# Substitutions in a helical minibinder against PolC-type DNA polymerase III

The starting design is a 69-residue minibinder whose two helices both lie against the target, a PolC-type DNA polymerase III from Coriobacteriia, possibly just one domain of it. All structures and binding outcomes described here come from computation, not experiment.

Target sequence: MSAEKTPCISAIDTTNFARQIVLDFEFAPVPKQRQRRGLRNEIIEVGAVKLDYHGNVMGEFSQFVQTEYAEGVAYPVRELTGISAVDTAMADPLYVVMKRLNDWIGRYSAQIVCWSGTDRRQLLTECQAKHIDYAAFPTDWADLQAFYTSIMDVGSHGRVSLSDAATWFGIEFDESTGHAHSALADAHVTAKLLKQMMDGNYRVSPRAQEIRQRWGMGERAQTRLSSKCPELSDLLLKLKAEGR

Starting design: GMTEEELLDSIDRLFDIWEDLEELVPSFTANGENTEEEKQDMRDTARWMFNKIHDLLEQRKEQLFAVLA

Predicted complex (target, then binder):
């Protein structure tokens, strides 16, 4: 059976690029009355992981970004991202952060890898809206979502989230980092999934698969948890209600 | 789809669940009446729940930004 590896798999290119730069952004919405030049969101955090051609981590980049049009980090954005108004107020503007990011990427040929194409579209739109020159930034981008959507065989109707892929393959987010994953934490998970793809290792974690099956069997798992730890059972019920 | 208000309410409830879960993990881990197997089952369940909470928050973020755009 053909692997049905998508253009995304063939788009990852360790022959022509010495580095893979796994990049993730966090965004804040721009209020409608302040939107200009098609800019609906602003980058508020940049996270990146530099990989060698074997997929091994060589370095990390993590910086907050000052907003120009978003009304700071309001309550829903703060809770969703874990990023405070102080973080963005003390940060440098995007053009400074982009220069640092480009300097950090270095002189070796680099391909940008994101989970999805949303980050590329956001960066291009925002740089154009803010008149930021990005000509020296790497132009070859690949996303990893399409490959993992194909591998997990979720049918023709779904796009696999980074969290779903991580769970399926037993890759954990750092639970101690607060209410939401940072851009750097997400970049690290994406990088682990990229390395798995590079190594050809698509083994589903038996532990994660057992937990997913238990979740899908909800009533049975809840009964056992009710007798052992009612508080955990109650939280599991609340969480299942949110996922409907 | 969900309205902006419904999305914000869901995000709030997801953060509340996360905080309660984070406080609960040390409690069942330290309970001497739980066997090691029971503790491991509860830890595995909590780990899965943390990952699921993250997934839902990312979905709500995408939905919220789409509604606000």
């Amino acid at each position: 059976m053909s692997a049905e590896k998508t253009p995304c798999i063939s788009a990852i290119d360790t022959t022509n690029f010495a580095r893979q730069i796994v990049l993730d952004f966090e965004f804040a919405p721009v209020p409608k009355q302040r939107q200009r030049r098609g800019l609906r969101n602003e980058i508020i955090e940049v996270g990146a992981v530099k990989l060698d051609y074997h997929g091994n981590v060589m370095g990390e980049f993590s910086q907050f970004v000052q907003t120009e049009y978003a009304e700071g980090v309001a309550y829903p954005v703060r809770e969703l991202t874990g990023i405070s108004a102080v973080d963005t107020a003390m940060a440098d503007p995007l053009y400074v952060v982009m220069k640092r990011l480009n300097d950090w990427i270095g002189r070796y040929s680099a391909q940008i890898v994101c989970w999805s194409g949303t980050d590329r579209r956001q960066l291009l739109t925002e740089c154009q809206a803010k008149h930021i020159d990005y000509a020296a930034f790497p132009t070859d981008w690949a996303d990893l979502q399409a490959f993992y959507t194909s591998i997990m065989d979720v049918g023709s109707h779904g796009r696999v989230s980074l969290s779903d892929a991580a769970t399926w393959f037993g890759i954990e987010f750092d639970e101690s980092t607060g209410h939401a994953h940072s851009a750097l934490a997400d970049a690290h998970v994406t990088a682990k999934l990229l390395k798995q793809m590079m190594d050809g290792n698509y083994r589903v974690s038996p532990r994660a698969q057992e937990i997913r099956q238990r979740w899908g069997m909800g009533e049975r798992a809840q009964t056992r948890l009710s007798s052992k730890c009612p508080e955990l059972s109650d939280l599991l019920l609340k969480l299942k209600a949110e996922g409907r | 789809g969900m309205t902006e208000e419904e999305l914000l309410d869901s995000i709030d409830r997801l953060f509340d669940i996360w905080e309660d879960l984070e406080e609960l993990v040390p409690s069942f881990t330290a309970n001497g009446e739980n066997t090691e197997e029971e503790k491991q089952d509860m830890r595995d369940t909590a780990r899965w729940m943390f990952n699921k909470i993250h997934d839902l928050l990312e979905q709500r973020k995408e939905q919220l930004f789409a509604v606000l755009a």

The binder's Leu21, Leu24, Met42, Met49 and Ile53 cover a helical stretch of the target bearing Leu232, Leu235, Leu236 and Leu239. The binder's tail reaches the target's Phe27 and Pro29. Each variant is compared with the parent sequence, the best design up to that point.

## Valine in place of Lys52

The binder's Lys52 rests against the target's Trp215 and Leu239. With valine there, predicted affinity is essentially unchanged, and the parent sequence stays. Valine keeps both contacts, suggesting that lysine's charge matters little in this pose.

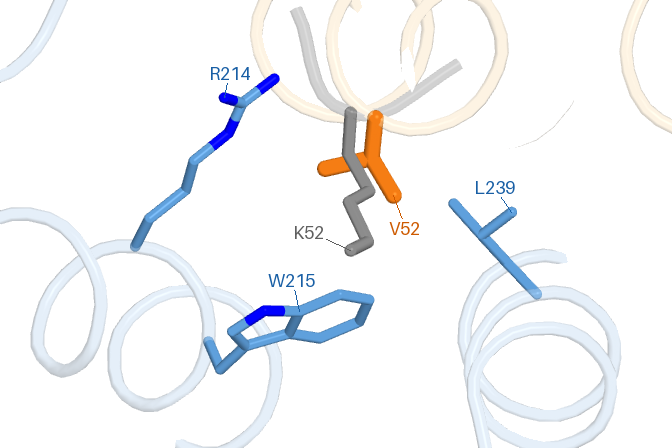
Valine in place of Lys52 near the target's Arg214, Trp215 and Leu239, with the old side chain gray, the new one orange and target residues blue. These views use one predicted model apiece and draw its polar contacts as dashes; the text goes by what most predictions agree on, which may be fewer bonds.

## Tyrosine in place of Phe15

Phe15, on the binder's first helix, meets the target's Glu79 and His179. Tyrosine gives higher predicted affinity and is carried forward. It only grazes the target's Glu79 and Leu80, so its contacts do not explain the gain.

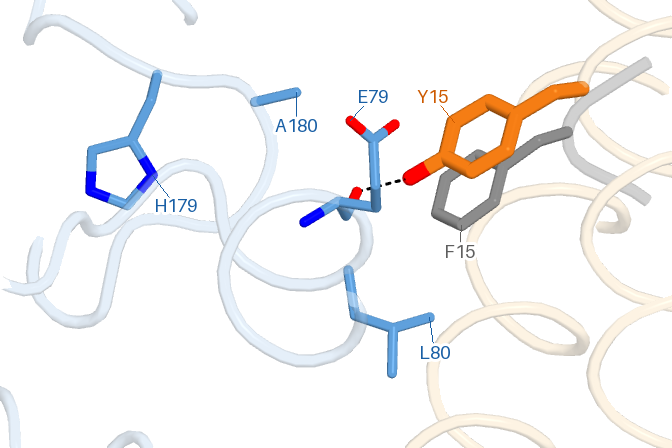
Tyrosine in place of Phe15, with the target's Glu79, Leu80, His179 and Ala180.

## Tyrosine in place of Arg13

The binder's Arg13 forms a salt bridge with the target's Glu242. Predicted affinity is lower with tyrosine, which is dropped. The variant cannot be placed reliably, but losing the charge pair is a plausible cause.

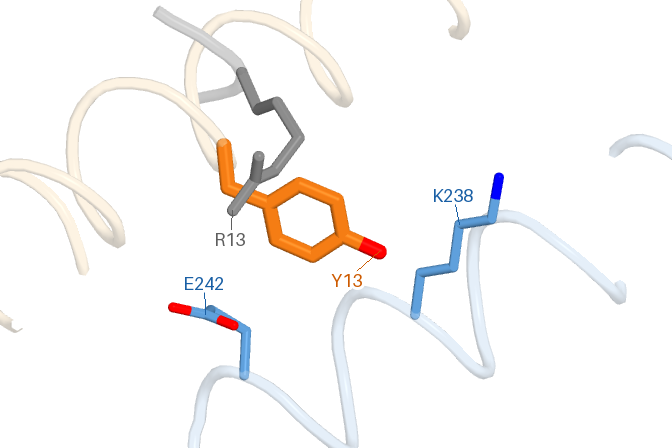
Tyrosine in place of Arg13, with the target's Lys238 and Glu242.

## Methionine in place of Leu14, leucine in place of Asn34

The binder's Leu14 lies against the target's Glu242, while Asn34, in the loop between the helices, brushes the target's Lys228. The variant has lower predicted affinity and is set aside. Both new residues touch the same partners, but the binder shifts and its Phe28 leaves the target's Leu232. Neither substitution can be singled out.

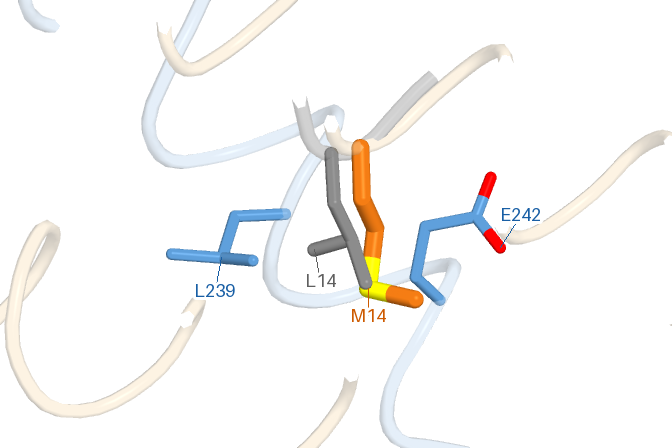
Methionine in place of Leu14, with the target's Leu239 and Glu242.

## Valine in place of Ile53, glutamate in place of Arg60

On the binder's second helix, Ile53 contacts the target's Leu239, and Arg60 hydrogen-bonds to the backbone of the target's Glu242. Predicted affinity comes out lower, so the parent sequence stands. The binding mode is uncertain. Glutamate cannot donate that hydrogen bond and may repel Glu242, while valine offers less nonpolar surface.

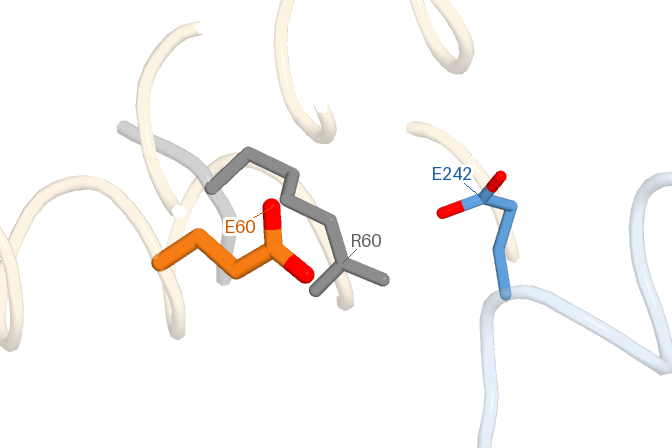
Glutamate in place of Arg60, with the target's Glu242.

## Arginine in place of Glu38, phenylalanine in place of Met49

The binder's Glu38 pairs with the target's Lys228, and Met49 nestles among the target's Leu232, Leu235, Leu236 and Leu239. Together the substitutions give much lower predicted affinity and are discarded. No dependable pose emerges. Arginine may repel the lysine, and a rigid ring may crowd the leucines.

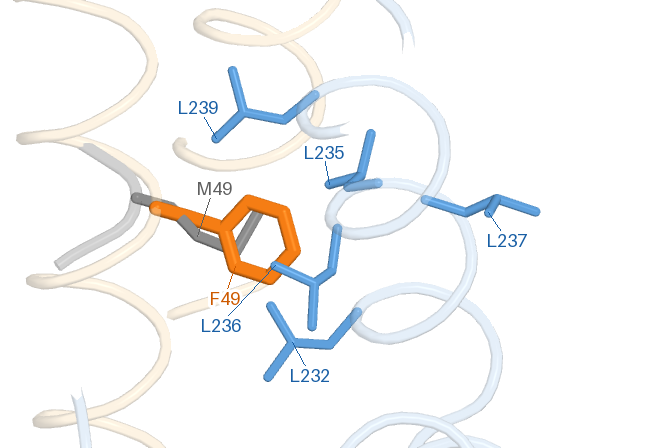
Phenylalanine in place of Met49, overlaid on the parent pose, with the target's Leu232, Leu235, Leu236, Leu237 and Leu239.

## Tyrosine in place of Leu24, valine in place of Phe65

The binder's Leu24 touches the target's Glu231 and Leu232, while Phe65 covers the target's Phe27, Pro29, Val77 and Leu80. Predicted affinity is far lower, and neither substitution is kept. With no trustworthy model, one can only suspect that tyrosine is too bulky or valine too small.

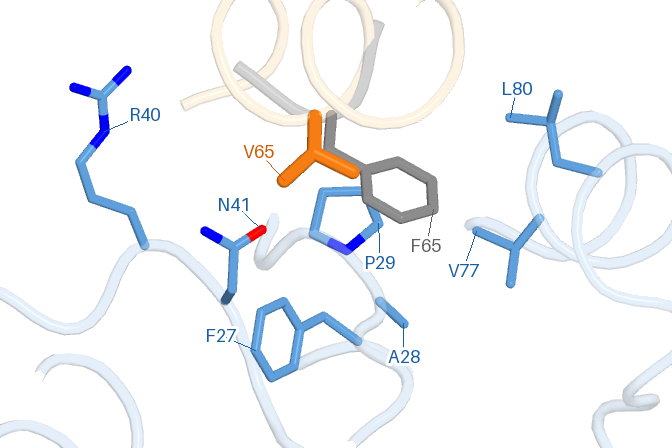
Valine in place of Phe65, overlaid on the parent pose, with target residues including Phe27, Pro29, Val77 and Leu80.

## Threonine in place of Leu68, phenylalanine in place of Ala69

At the binder's tail, Leu68 contacts the target's Pro76, and Ala69 meets the target's Pro29 and Gln35. Predicted affinity hardly moves, and the parent sequence remains. The pose shifts, with both new residues against the target's Arg40 and the binder's Phe65 leaving Pro29 and Val77 for the target's Thr118. The gains and losses apparently cancel.

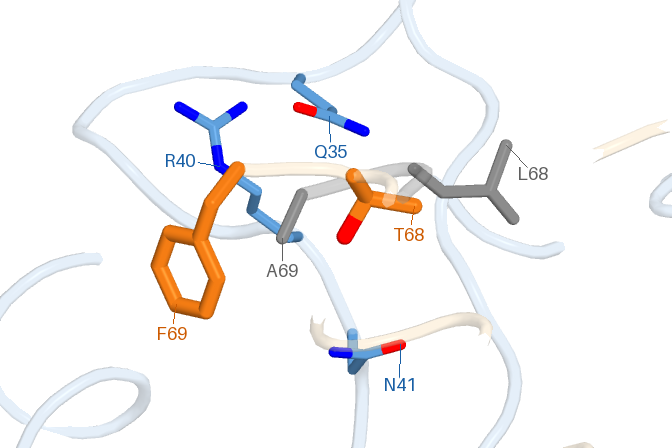
Threonine and phenylalanine in place of Leu68 and Ala69, with the parent overlaid on the new pose beside the target's Gln35, Arg40 and Asn41.

## Glutamate in place of His54, phenylalanine in place of Lys61

The binder's His54 hydrogen-bonds to the target's Ser163 and touches its Phe173 and His181. The binder's Lys61 pairs with the target's Glu26 and touches its Leu80. Predicted affinity is much higher, and this variant becomes the parent sequence.

The binder settles into a different pose. Glu54 forms a salt bridge with the target's Arg121 and lies against its Arg159, while Phe61 also rests on Arg121. The binder's Asp12 and Asp16 gain salt bridges to the target's Arg40 and Lys32, respectively. A more acidic binder probably suits this basic surface, and aromatic rings sit well against arginine, but the two substitutions' contributions cannot be separated.

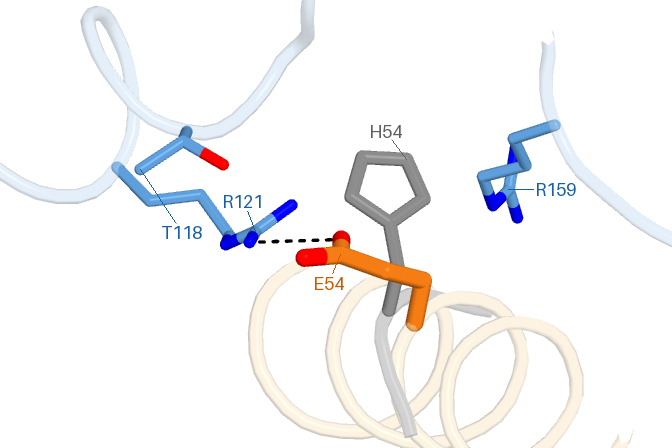
Glutamate in place of His54, with the parent overlaid on the new pose beside the target's Thr118, Arg121 and Arg159.

## Alanine in place of Thr45

The binder's Thr45 hydrogen-bonds to the backbone of the target's Gln222 and touches its Leu232. Alanine brings higher predicted affinity and is adopted. It fits against the target's Ala221 and Gln222, and the binder's Asp44, Trp48 and Asn51 gain contacts with the target's Arg214, Gly218 and Arg159, respectively. A small, helix-favoring residue may let the surfaces sit closer, outweighing the lost hydrogen bond.

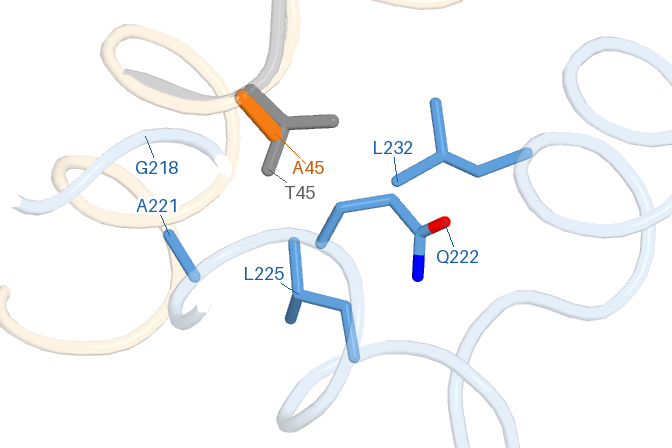
Alanine in place of Thr45, with the target's Gly218, Ala221, Gln222, Leu225 and Leu232.

## Tyrosine in place of Phe28, arginine in place of Leu68

The binder's Phe28 lies on the target's Leu225 and Cys229, while Leu68 skims the target's Arg37 and Gln128. The pair yields lower predicted affinity and is not retained. Tyr28 keeps only Cys229. Arg68 hydrogen-bonds to Gln128 and the Arg37 backbone but brings two positive charges together. Poorer packing or repulsion could be responsible.

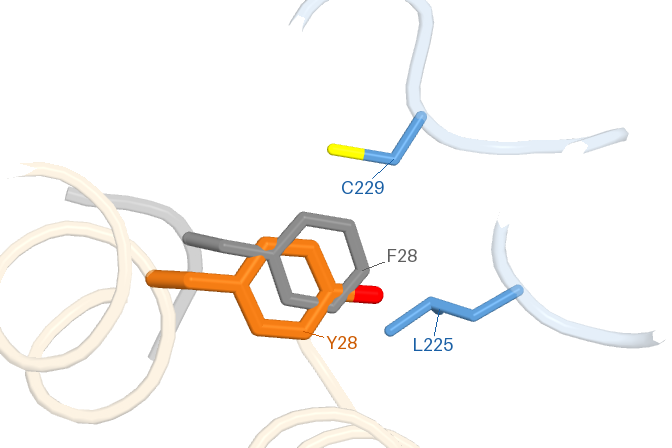
Tyrosine in place of Phe28, with the target's Leu225 and Cys229.

## Tyrosine in place of Asn34

The binder's Asn34 now hydrogen-bonds to the target's Lys228. Tyrosine leaves predicted affinity about level, so the parent sequence holds. The ring makes only glancing contact with Lys228, suggesting that the hydrogen bond is dispensable.

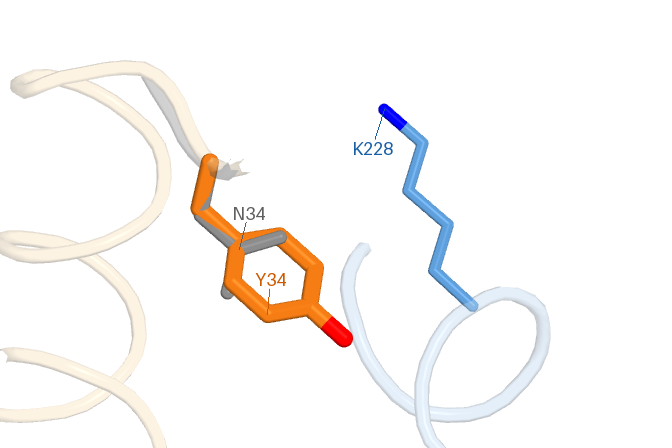
Tyrosine in place of Asn34, with the target's Lys228.

## Proline in place of Glu62

Glu62, in the binder's second helix, forms a salt bridge with the target's Arg120. Predicted affinity is much lower with proline, which is rejected. The pose is unresolved. Proline removes the charge and probably disrupts the helix, so the loss need not reflect the salt bridge alone.

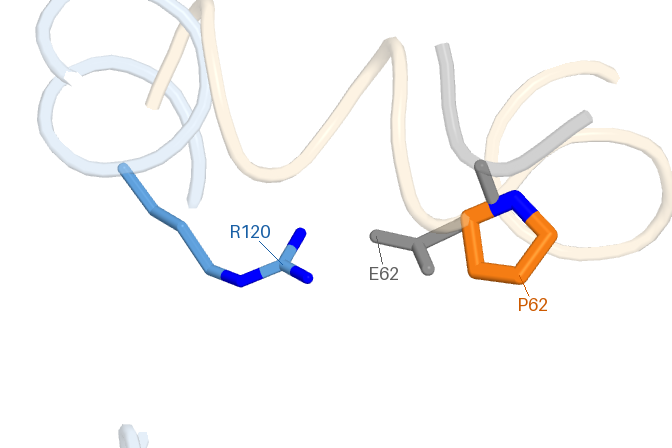
Proline in place of Glu62, overlaid on the parent pose, with the target's Arg120.

## Isoleucine in place of Met49

The binder's Met49 now contacts the target's Leu232, Leu235 and Leu236. Predicted affinity is similar with isoleucine, and methionine stays. Isoleucine reaches only Leu236, while the binder's Glu58 gains a salt bridge to the target's Arg159, perhaps compensating. This position evidently has some latitude for aliphatic side chains.

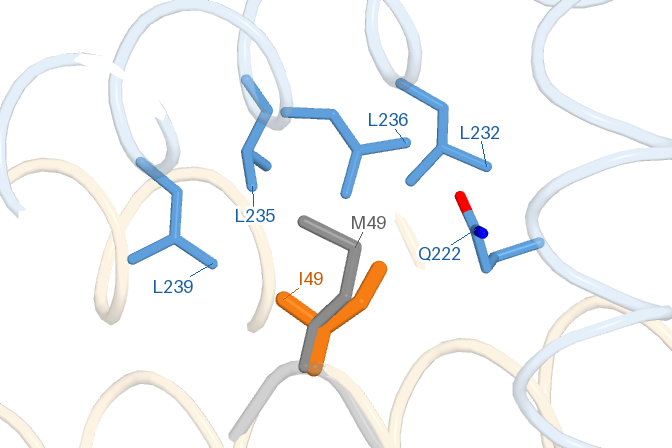
Isoleucine in place of Met49, with the target's Gln222, Leu232, Leu235, Leu236 and Leu239.

## Isoleucine in place of Glu38, asparagine in place of Leu56

The binder's Glu38 still pairs with the target's Lys228, and Leu56 rests on the target's Glu242 and Gly243. The result is far lower predicted affinity, and the variant is abandoned. It has no convincing pose. Losing the salt bridge, the leucine's packing or both could account for this.

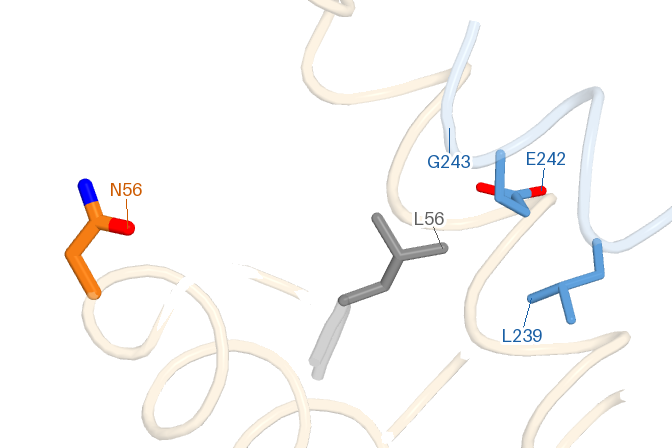
Asparagine in place of Leu56, overlaid on the parent pose, with the target's Leu239, Glu242 and Gly243.

## Threonine in place of Asp12, alanine in place of Leu56

The binder's Asp12 forms a salt bridge with the target's Arg40, and Leu56 covers the target's Glu242 and Gly243. Predicted affinity is much lower, leaving the parent sequence in place. Thr12 scarcely reaches Arg40, and Ala56 makes no consistent target contact. Both variants lacking Leu56 fare poorly, which hints that its bulk matters, though each also loses a salt bridge.

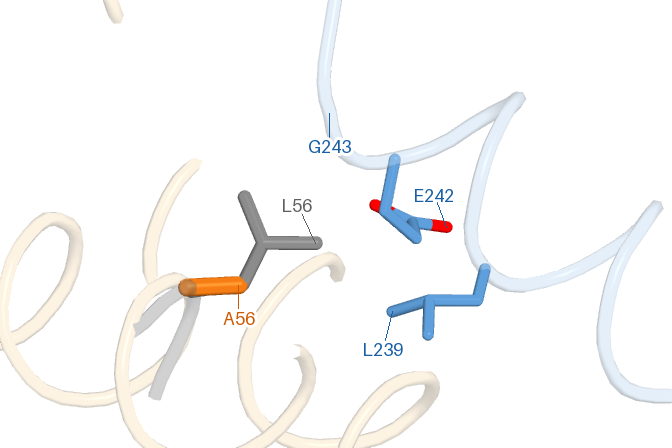
Alanine in place of Leu56, with the target's Leu239, Glu242 and Gly243.

## The final design and what the target wants

The best design carries Tyr15, Ala45, Glu54 and Phe61. Its predicted affinity is much higher than the starting design's, and its interface is modelled with confidence.

Final design: GMTEEELLDSIDRLYDIWEDLEELVPSFTANGENTEEEKQDMRDAARWMFNKIEDLLEQRFEQLFAVLA

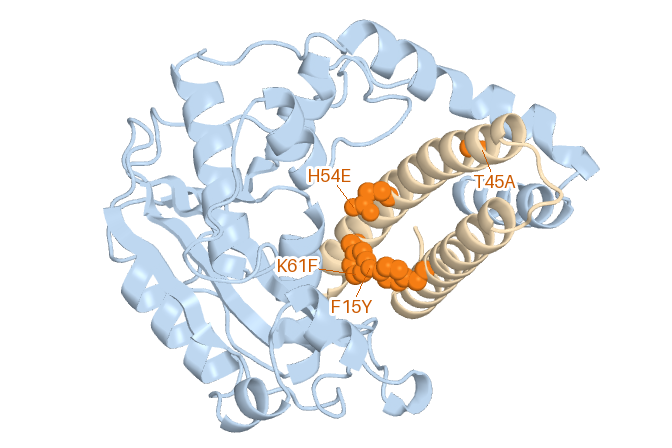
The final complex, with the target pale blue, the binder pale orange and the substituted side chains as orange spheres.

The predictions favor nonpolar binder residues at 21, 24, 28, 42, 49 and 53, covering the target's leucine-rich surface from Leu225 to Leu239, with a small alanine at binder position 45. They also favor acidic residues facing the target's basic ones: the binder's Asp12 opposite Arg40, Glu38 opposite Lys228, Glu54 opposite Arg121 and Glu62 opposite Arg120. Phe61, tested only alongside Glu54, adds an aromatic face against that same Arg121. Around the target's Glu242, the preference is for the binder's Arg13, Leu56 and Arg60.

Binder positions 34 and, in the starting pose, 52 appear tolerant. The changes to avoid are proline within the second helix, breaking the charge pairs, shrinking Leu56 and possibly adding positive charge near the target's arginines, though much of this evidence comes from paired substitutions.